Scientist: The surface our minibinder covers is a stretch of strands and adjoining loops on a DUF4362 domain-containing protein from Fictibacillus.

The target sequence is: MKLFGFVLLAGAIFFSGCENLGAIRVEDKNGEFKNPMGFNSFFKDVQDQTESKLTFIKYGIEGQRSVEKITYDGDSLKVHQTVDKKFVEEYKCDGIEKQNKQDEFIFVLTDCKDSLKNIELVTVPIEKMKY

The starting binder, 93 residues long, is: DEIDKEVEKVEKEVKKYSEEFAEEIRRVFESFSKDLDKNLSEDLIEKFYRKAMEVLNERKEELSEETFNNIREEIVVLMWKLLSLRKRRKASQ

Predicted complex (target, then binder):
């Protein structure tokens, strides 16, 4: 009984620190972004080799809710995508780039899957990224 | 080729419920395949999705609610897989 209580406390601290406090949440609802600076924060964490989690929510043309969970473990990025809670795909990438174009930032996942292909994560208008 | 593989997966899942409907999904894809191969745009992916959903809705009274929803979910997943493939192609430029 006492041992179970101690284990649960340690487990709760462990889970809370890993799953809930570290996740950066960003949304794109048809070009209307919530917390778009979160992409830049996640990018910086990866560049600093700091473990980080990003939850990126997008909506389909009929309101389908896509959730991309991207976990950087200090070495690589793991991407897990669902739509309306149904599995779409999962893959790994080596890194992330931030590309500056005329009026937008483009975040690109680099060297993904077995083919070393890049995947465009998101394009954000520069005016949306201002503080 | 990559697009055909994803459509085959959806066709196989739909076939569990209706072979005739799986063939209709294949025919919808084939009507878009040339254009999708040439330009995998969000607009074209949306048009493909909408046509597939139109075909599904025409059969709504023939399907149980569970079967209808299962097939709808597979078509939605296919749309998002095509959007993911587009992201890979854009990033290659």
């Amino acid at each position: 009984m006492k041992l179970f209580g101690f284990v649960l406390l340690a487990g709760a601290i462990f889970f809370s620190g890993c799953e809930n406090l570290g996740a950066i949440r960003v949304e794109d609802k048809n070009g209307e972004f919530k917390n778009p600076m979160g992409f830049n924060s996640f990018f910086k964490d990866v560049q600093d080799q700091t473990e980080s989690k990003l939850t990126f929510i997008k909506y389909g043309i009929e309101g389908q809710r896509s959730v991309e969970k991207i976990t950087y473990d200090g070495d690589s990025l793991k991407v897990h995508q669902t739509v309306d809670k149904k599995f779409v795909e999962e893959y790994k990438c080596d890194g992330i780039e931030k590309q500056n174009k005329q009026d937008e930032f483009i975040f690109v996942l680099t060297d993904c899957k077995d083919s070393l292909k890049n995947i465009e994560l998101v394009t954000v208008p520069i005016e949306k990224m201002k503080y | 080729d990559e697009i055909d593989k994803e459509v085959e997966k959806v066709e196989k899942e739909v076939k569990k419920y209706s072979e005739e409907f799986a063939e209709e999904i294949r025919r919808v894809f084939e009507s878009f395949s040339k254009d999708l191969d040439k330009n995998l745009s969000e607009d074209l992916i949306e048009k493909f999705y909408r046509k597939a959903m139109e075909v599904l809705n025409e059969r709504k009274e023939e399907l149980s609610e569970e079967t209808f929803n299962n097939i709808r979910e597979e078509i939605v997943v296919l749309m998002w897989k095509l959007l993911s493939l587009r992201k890979r192609r854009k990033a290659s430029q």

How do they meet?

Colleague: Binder helix 4 lies across the strands, and helix 3 meets the loop carrying target Ile61 and Glu62. Every structure and binding outcome here is computed, and none is measured.

Scientist: Binder Arg50, in helix 3, rests against target Ile61. Is binding predicted to improve with Arg50Trp?

Colleague: No, it is about the same. Tryptophan touches both Ile61 and Glu62 of the target, and binder Glu73 settles against target Lys86, but the added contact brings no evident benefit. The starting design remains the parent sequence, the one each mutation is made on.

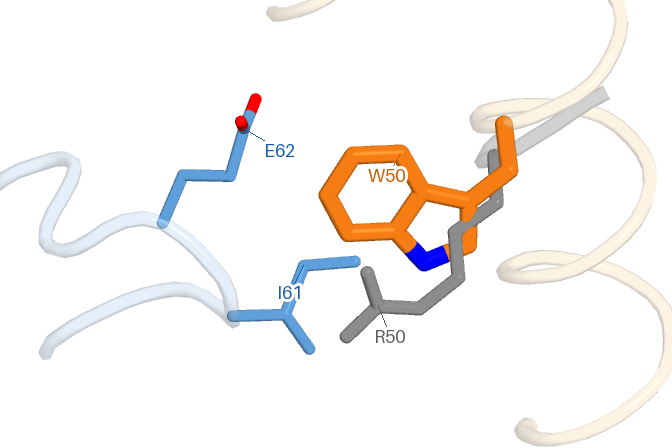
Arg50Trp beside target Ile61 and Glu62, with the old side chain gray, the new one orange and target residues blue. Here and below, any dashes link polar atoms that lie close in one sampled model; the discussion ignores those that don't recur across predictions.

Scientist: Binder Glu46 also touches target Ile61. True or false: the Glu46Leu variant is predicted to bind less tightly than the parent sequence.

Colleague: True, it is. Leucine still meets target Ile61, and binder Glu73 gains packing against target Lys86, but binder Tyr49 loses its contact with Ile61. A hydrophobic replacement may disturb how neighboring side chains fit around this loop.

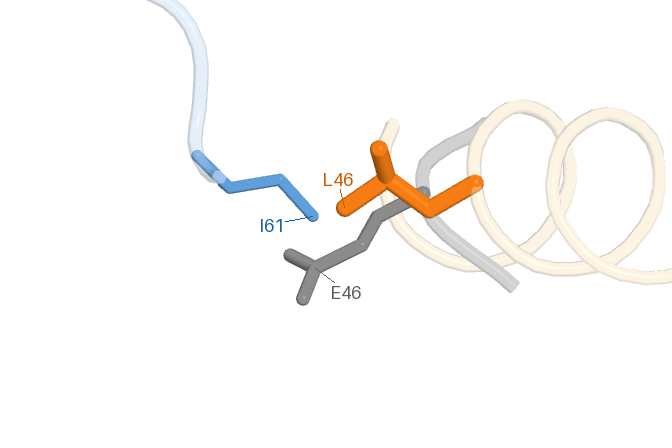
Glu46Leu beside target Ile61.

Scientist: In helix 4, binder Lys81 lies against target Val88. True or false: Lys81Tyr would outperform the parent sequence in predicted binding.

Colleague: False, it would underperform. Tyrosine only grazes target Val88 and Glu89. The rigid ring probably cannot follow the strand as lysine's flexible chain does.

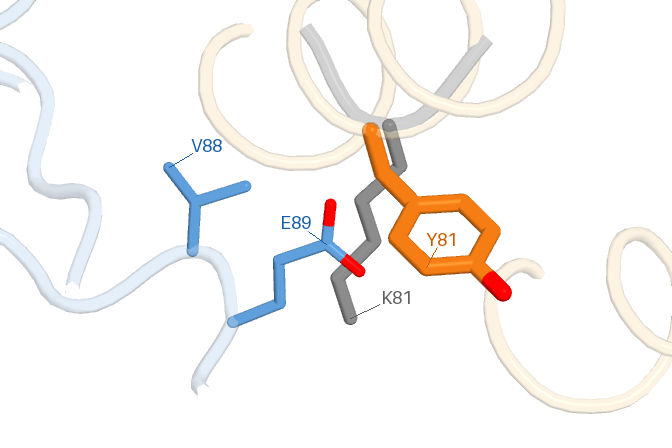
Lys81Tyr with target Val88 and Glu89.

Scientist: Binder Glu2, in helix 1, has no lasting target contact. Might Glu2His be expected to bind more poorly?

Colleague: No, modelled binding is similar. Histidine makes no lasting contact either. A salt bridge appears between binder Arg88 and target Asp114, without any apparent gain.

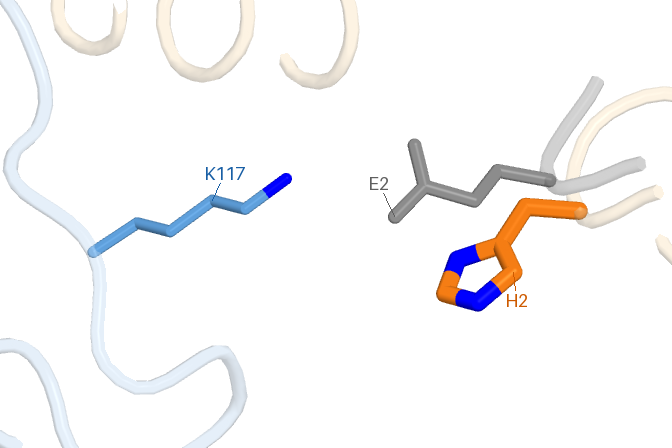
Glu2His with target Lys117.

Scientist: Back to binder Lys81 and its contact with target Val88. Does Lys81Arg give better predicted binding?

Colleague: No, about the same. Arginine hydrogen-bonds to the backbone of target Val88, and binder Glu73 packs against target Lys86. A long, flexible, positive side chain seems to suit position 81 better than a ring.

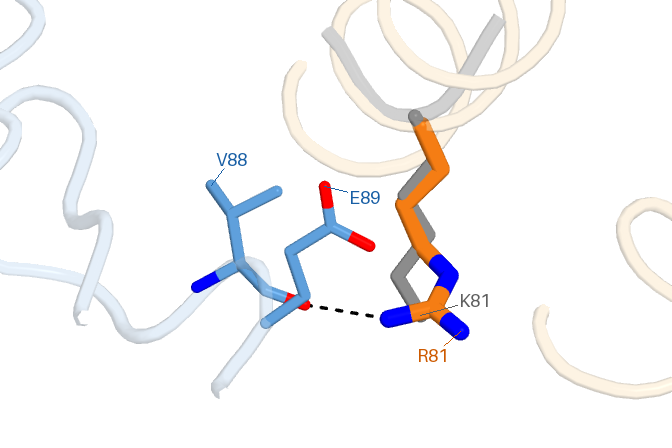
Lys81Arg with target Val88 and Glu89.

Scientist: Binder Val77, in helix 4, sits against target Lys86. True or false: Val77Gln is expected to bind less tightly.

Colleague: True, and the predicted loss is large. The variant cannot be placed reliably on the target, so its contacts are unknown. Perhaps a longer, polar side chain fits poorly where compact valine sits.

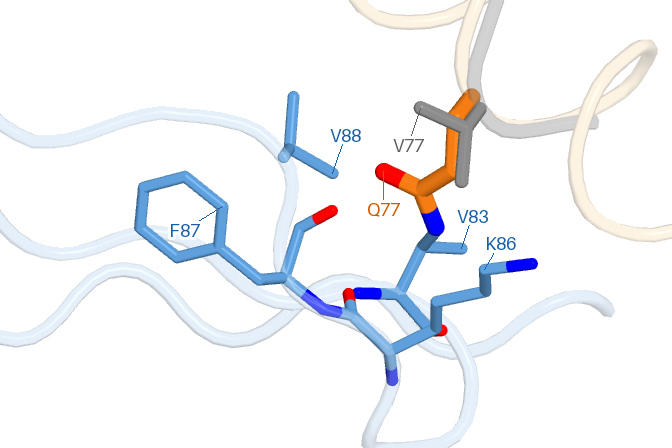
Val77Gln overlaid on the parent's pose, with target Val83, Lys86, Phe87 and Val88.

Scientist: Binder Trp80, in helix 4, covers target Lys58, Tyr59, Gly60, Ser66, Val83 and Val88. Would Trp80Leu outperform the parent sequence?

Colleague: No, it is predicted to underperform badly, and no dependable binding arrangement emerges. Target Gly60 and Ser66 are small, likely leaving a hollow beside the valines that a broad ring fills and leucine cannot.

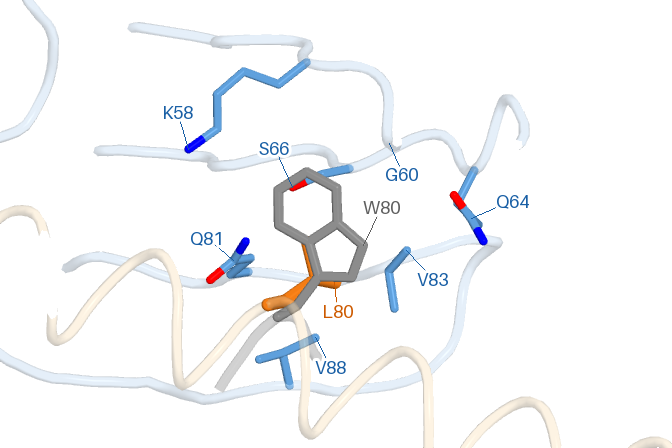
Trp80Leu overlaid on the parent's pose, with target Lys58, Gly60, Ser66, Val83 and Val88.

Scientist: Farther along helix 4, binder Arg88 forms a salt bridge with target Glu89 and touches Ile119. Might Arg88Phe bind more poorly?

Colleague: Yes, poorer binding is expected. Phenylalanine reaches target Tyr91, Lys113, Lys117 and Ile119, but the salt bridge goes, as does the backbone hydrogen bond between binder Lys87 and target Glu120. Wider packing apparently fails to repay those polar losses.

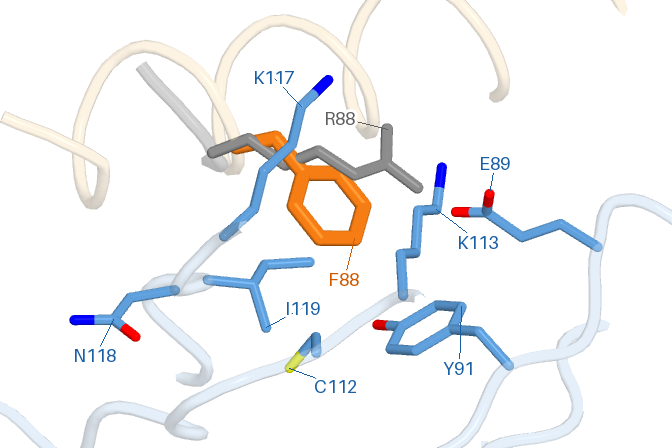
Arg88Phe with target Glu89, Tyr91, Lys113, Lys117 and Ile119.

Scientist: Does Arg88His, replacing that same partner of target Glu89 and Ile119, improve predicted binding?

Colleague: No, it is worse. Histidine touches target Lys117 and keeps neither original contact. Both rings lack arginine's reach and dependable positive charge, which may explain why both fall short.

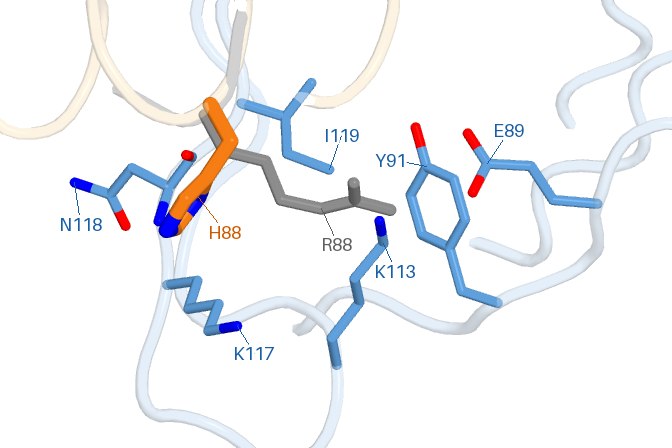
Arg88His with target Glu89, Lys117 and Ile119.

Scientist: Binder Asp37, in helix 2, lies away from the target. True or false: Asp37Glu weakens predicted binding.

Colleague: False, the two are roughly equal. Glutamate keeps the charge and also stays clear of the interface. The parent sequence is still the starting design.

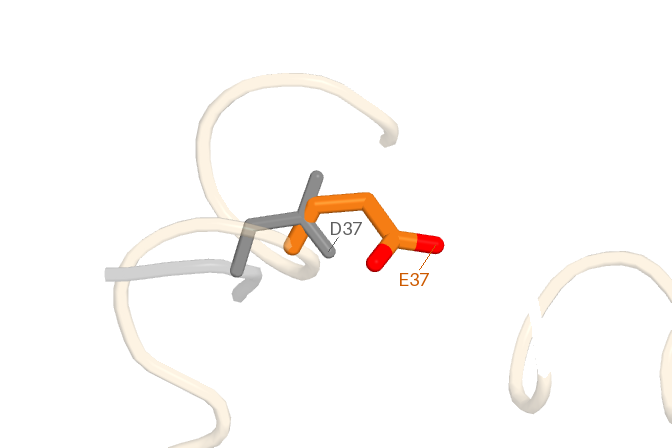
Asp37Glu, with no target residue near enough to draw.

Scientist: Binder Trp80 spans the strands, from target Gly60 to Val88. True or false: Trp80Phe would outperform the parent sequence.

Colleague: True, it is predicted to bind better, and it becomes the parent sequence. Phenylalanine keeps target Gly60, Ser66, Val83 and Val88, adds Gln64, and gives up Lys58 and Tyr59. Given the leucine result, I infer that this patch favors a flat aromatic ring, with the smaller one seating more comfortably.

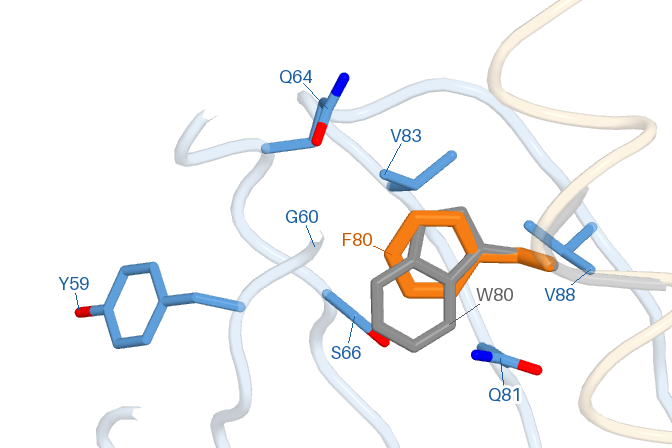
Trp80Phe with target Gly60, Gln64, Ser66, Val83 and Val88.

Scientist: In this parent sequence, binder Val77 only brushes target Val83, Lys86, Phe87 and Val88. Might Val77Ala bind more poorly?

Colleague: Yes, far poorer binding is expected. Alanine retains just a glancing contact with target Lys86. Such light contacts don't explain so large a loss, though the glutamine and alanine results together suggest that valine's size and nonpolar, branched shape matter.

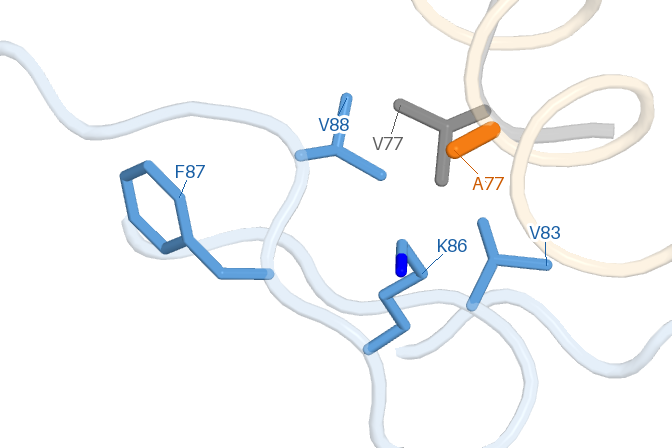
Val77Ala with target Val83, Lys86, Phe87 and Val88.

Scientist: Binder Ser92, at the end of helix 4, has no stable target contact. Does the binder do better with Ser92Asn?

Colleague: Yes, predicted binding improves, and the mutation joins Trp80Phe in the parent sequence. Asparagine meets target Lys117 and Asn118 and hydrogen-bonds to the latter's backbone, plausibly fastening the helix end to that loop. Binder Lys87 also gains a salt bridge with target Glu120. Binder Arg88 loses its bridge to target Glu89, so that pairing appears dispensable here.

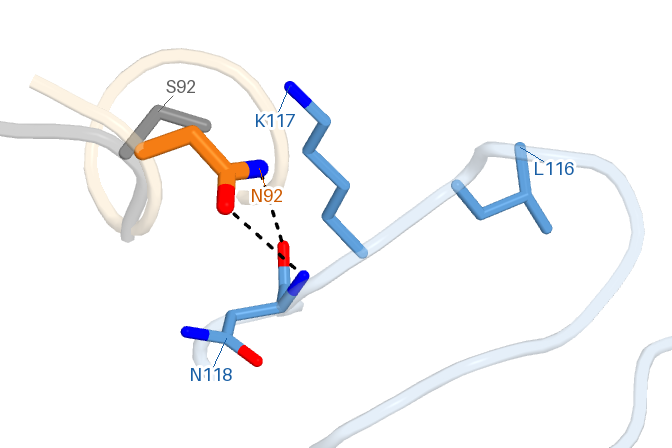
Ser92Asn with target Leu116, Lys117 and Asn118.

Scientist: Binder Phe80 rests on target Gly60, Gln64, Ser66, Val83 and Val88. True or false: Phe80Asn binds less tightly than the parent sequence.

Colleague: True, predicted binding is far weaker, and the binder's position becomes uncertain. A small polar amide probably cannot cover the target's valines, consistent with a preference for an aromatic ring.

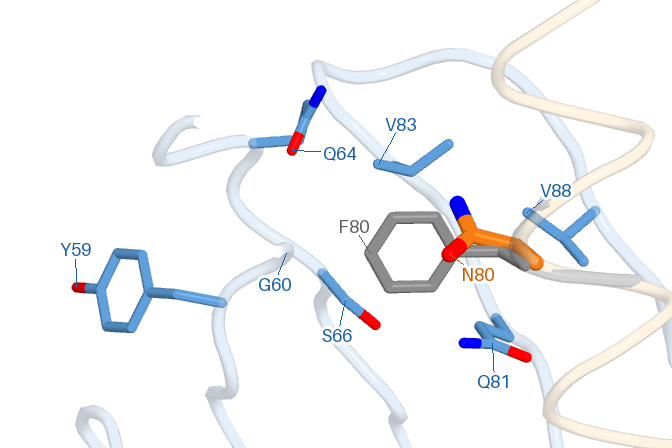
Phe80Asn overlaid on the parent's pose, with target Gly60, Gln64, Ser66, Val83 and Val88.

Scientist: Binder Glu46 still lies against target Ile61. Would Glu46Met outperform the parent sequence?

Colleague: No, it is predicted to underperform. Methionine keeps that contact, but binder Met79 loses its own with Ile61, and the salt bridge from binder Lys87 to target Glu120 disappears. As with leucine, a hydrophobic replacement seems to unsettle other contacts.

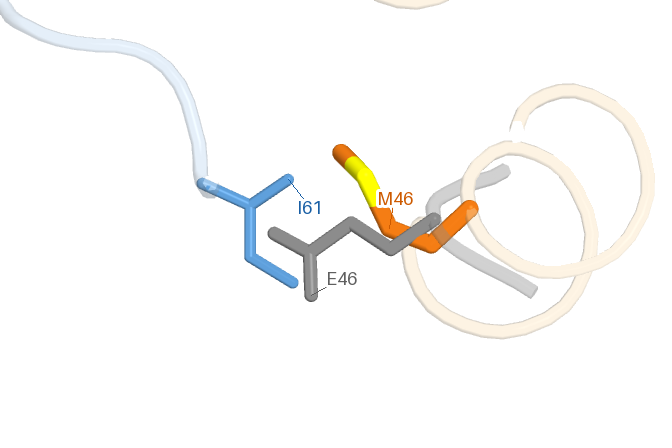
Glu46Met beside target Ile61.

Scientist: Binder Glu73, in helix 4, lies along target Lys86 and forms a salt bridge with it. Might Glu73Gly bind more poorly?

Colleague: No, similar binding is expected. Glycine hardly reaches Lys86, and binder Arg88 loses contact with target Leu116. The bridge may be worth little because water competes for both charges. The parent sequence keeps Glu73.

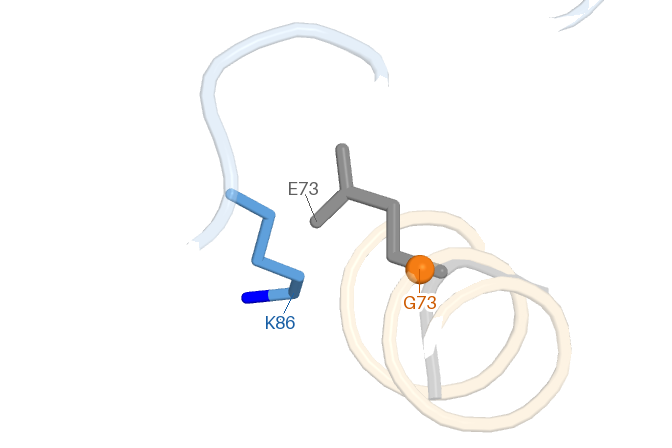
Glu73Gly beside target Lys86.

Scientist: Binder Lys87, in helix 4, holds target Glu120 through packing, a salt bridge and a backbone-to-backbone hydrogen bond, while sitting near the like charge of target Lys58. Does Lys87Arg improve predicted binding?

Colleague: No, it is about the same. Arginine keeps the packing and backbone bond, adds a hydrogen bond to the Glu120 backbone, and shifts its salt bridge to target Glu68. It remains near Lys58. That looks like an even trade, and lysine stays.

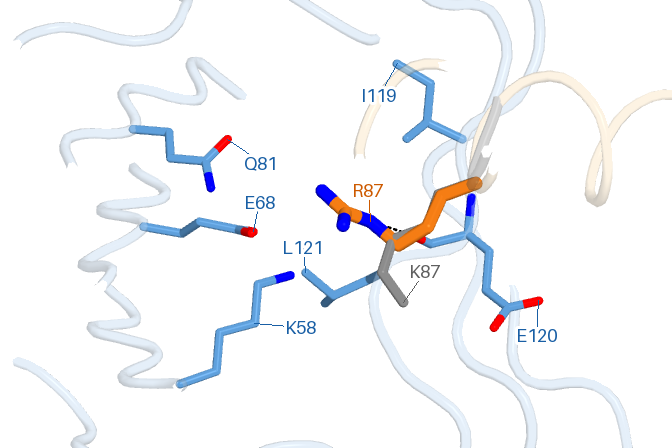
Lys87Arg with target Lys58, Glu68 and Glu120.

Scientist: Which design comes out best overall?

Colleague: Trp80Phe+Ser92Asn, which is predicted to bind far better than the start, with a confidently modelled interface.

Its sequence is: DEIDKEVEKVEKEVKKYSEEFAEEIRRVFESFSKDLDKNLSEDLIEKFYRKAMEVLNERKEELSEETFNNIREEIVVLMFKLLSLRKRRKANQ

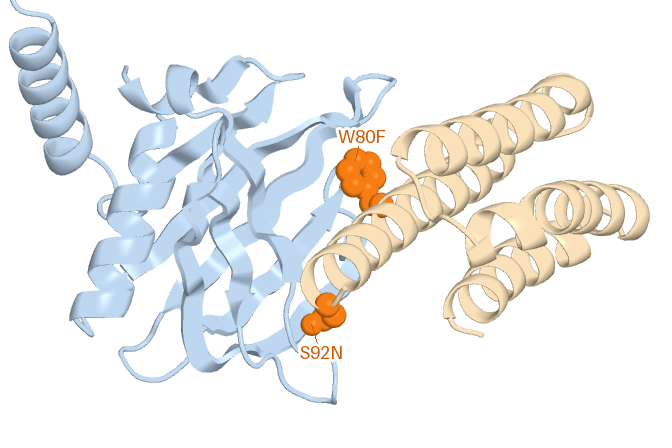
The whole final complex, with the target pale blue, the binder pale orange and the Trp80Phe+Ser92Asn side chains as orange spheres.

Scientist: What does this target want from a binder?

Colleague: The predictions favor a helix across the strands with an aromatic ring at binder position 80, preferably phenylalanine, over target Gly60, Ser66, Val83 and Val88. Beside it they favor valine at 77 and a flexible lysine or arginine at 81. Toward the helix end, they favor lysine or arginine at 87 by target Glu120, arginine at 88 against target Ile119, and asparagine at 92 to reach the backbone of target Asn118.

In helix 3, glutamate is preferred at 46 beside target Ile61. Binder Tyr49 hydrogen-bonds to target Glu62 and Gln64, though no variant tests it. Binder positions 50 and 73 tolerate the changes tried, as do 2 and 37 outside the interface.

The predictions argue against leucine or asparagine at 80, alanine or glutamine at 77, rings at 81 or 88, and hydrophobic replacements at 46. Touching more of the target is not enough: they favor side chains that fit the local shape while leaving the important neighboring contacts in place.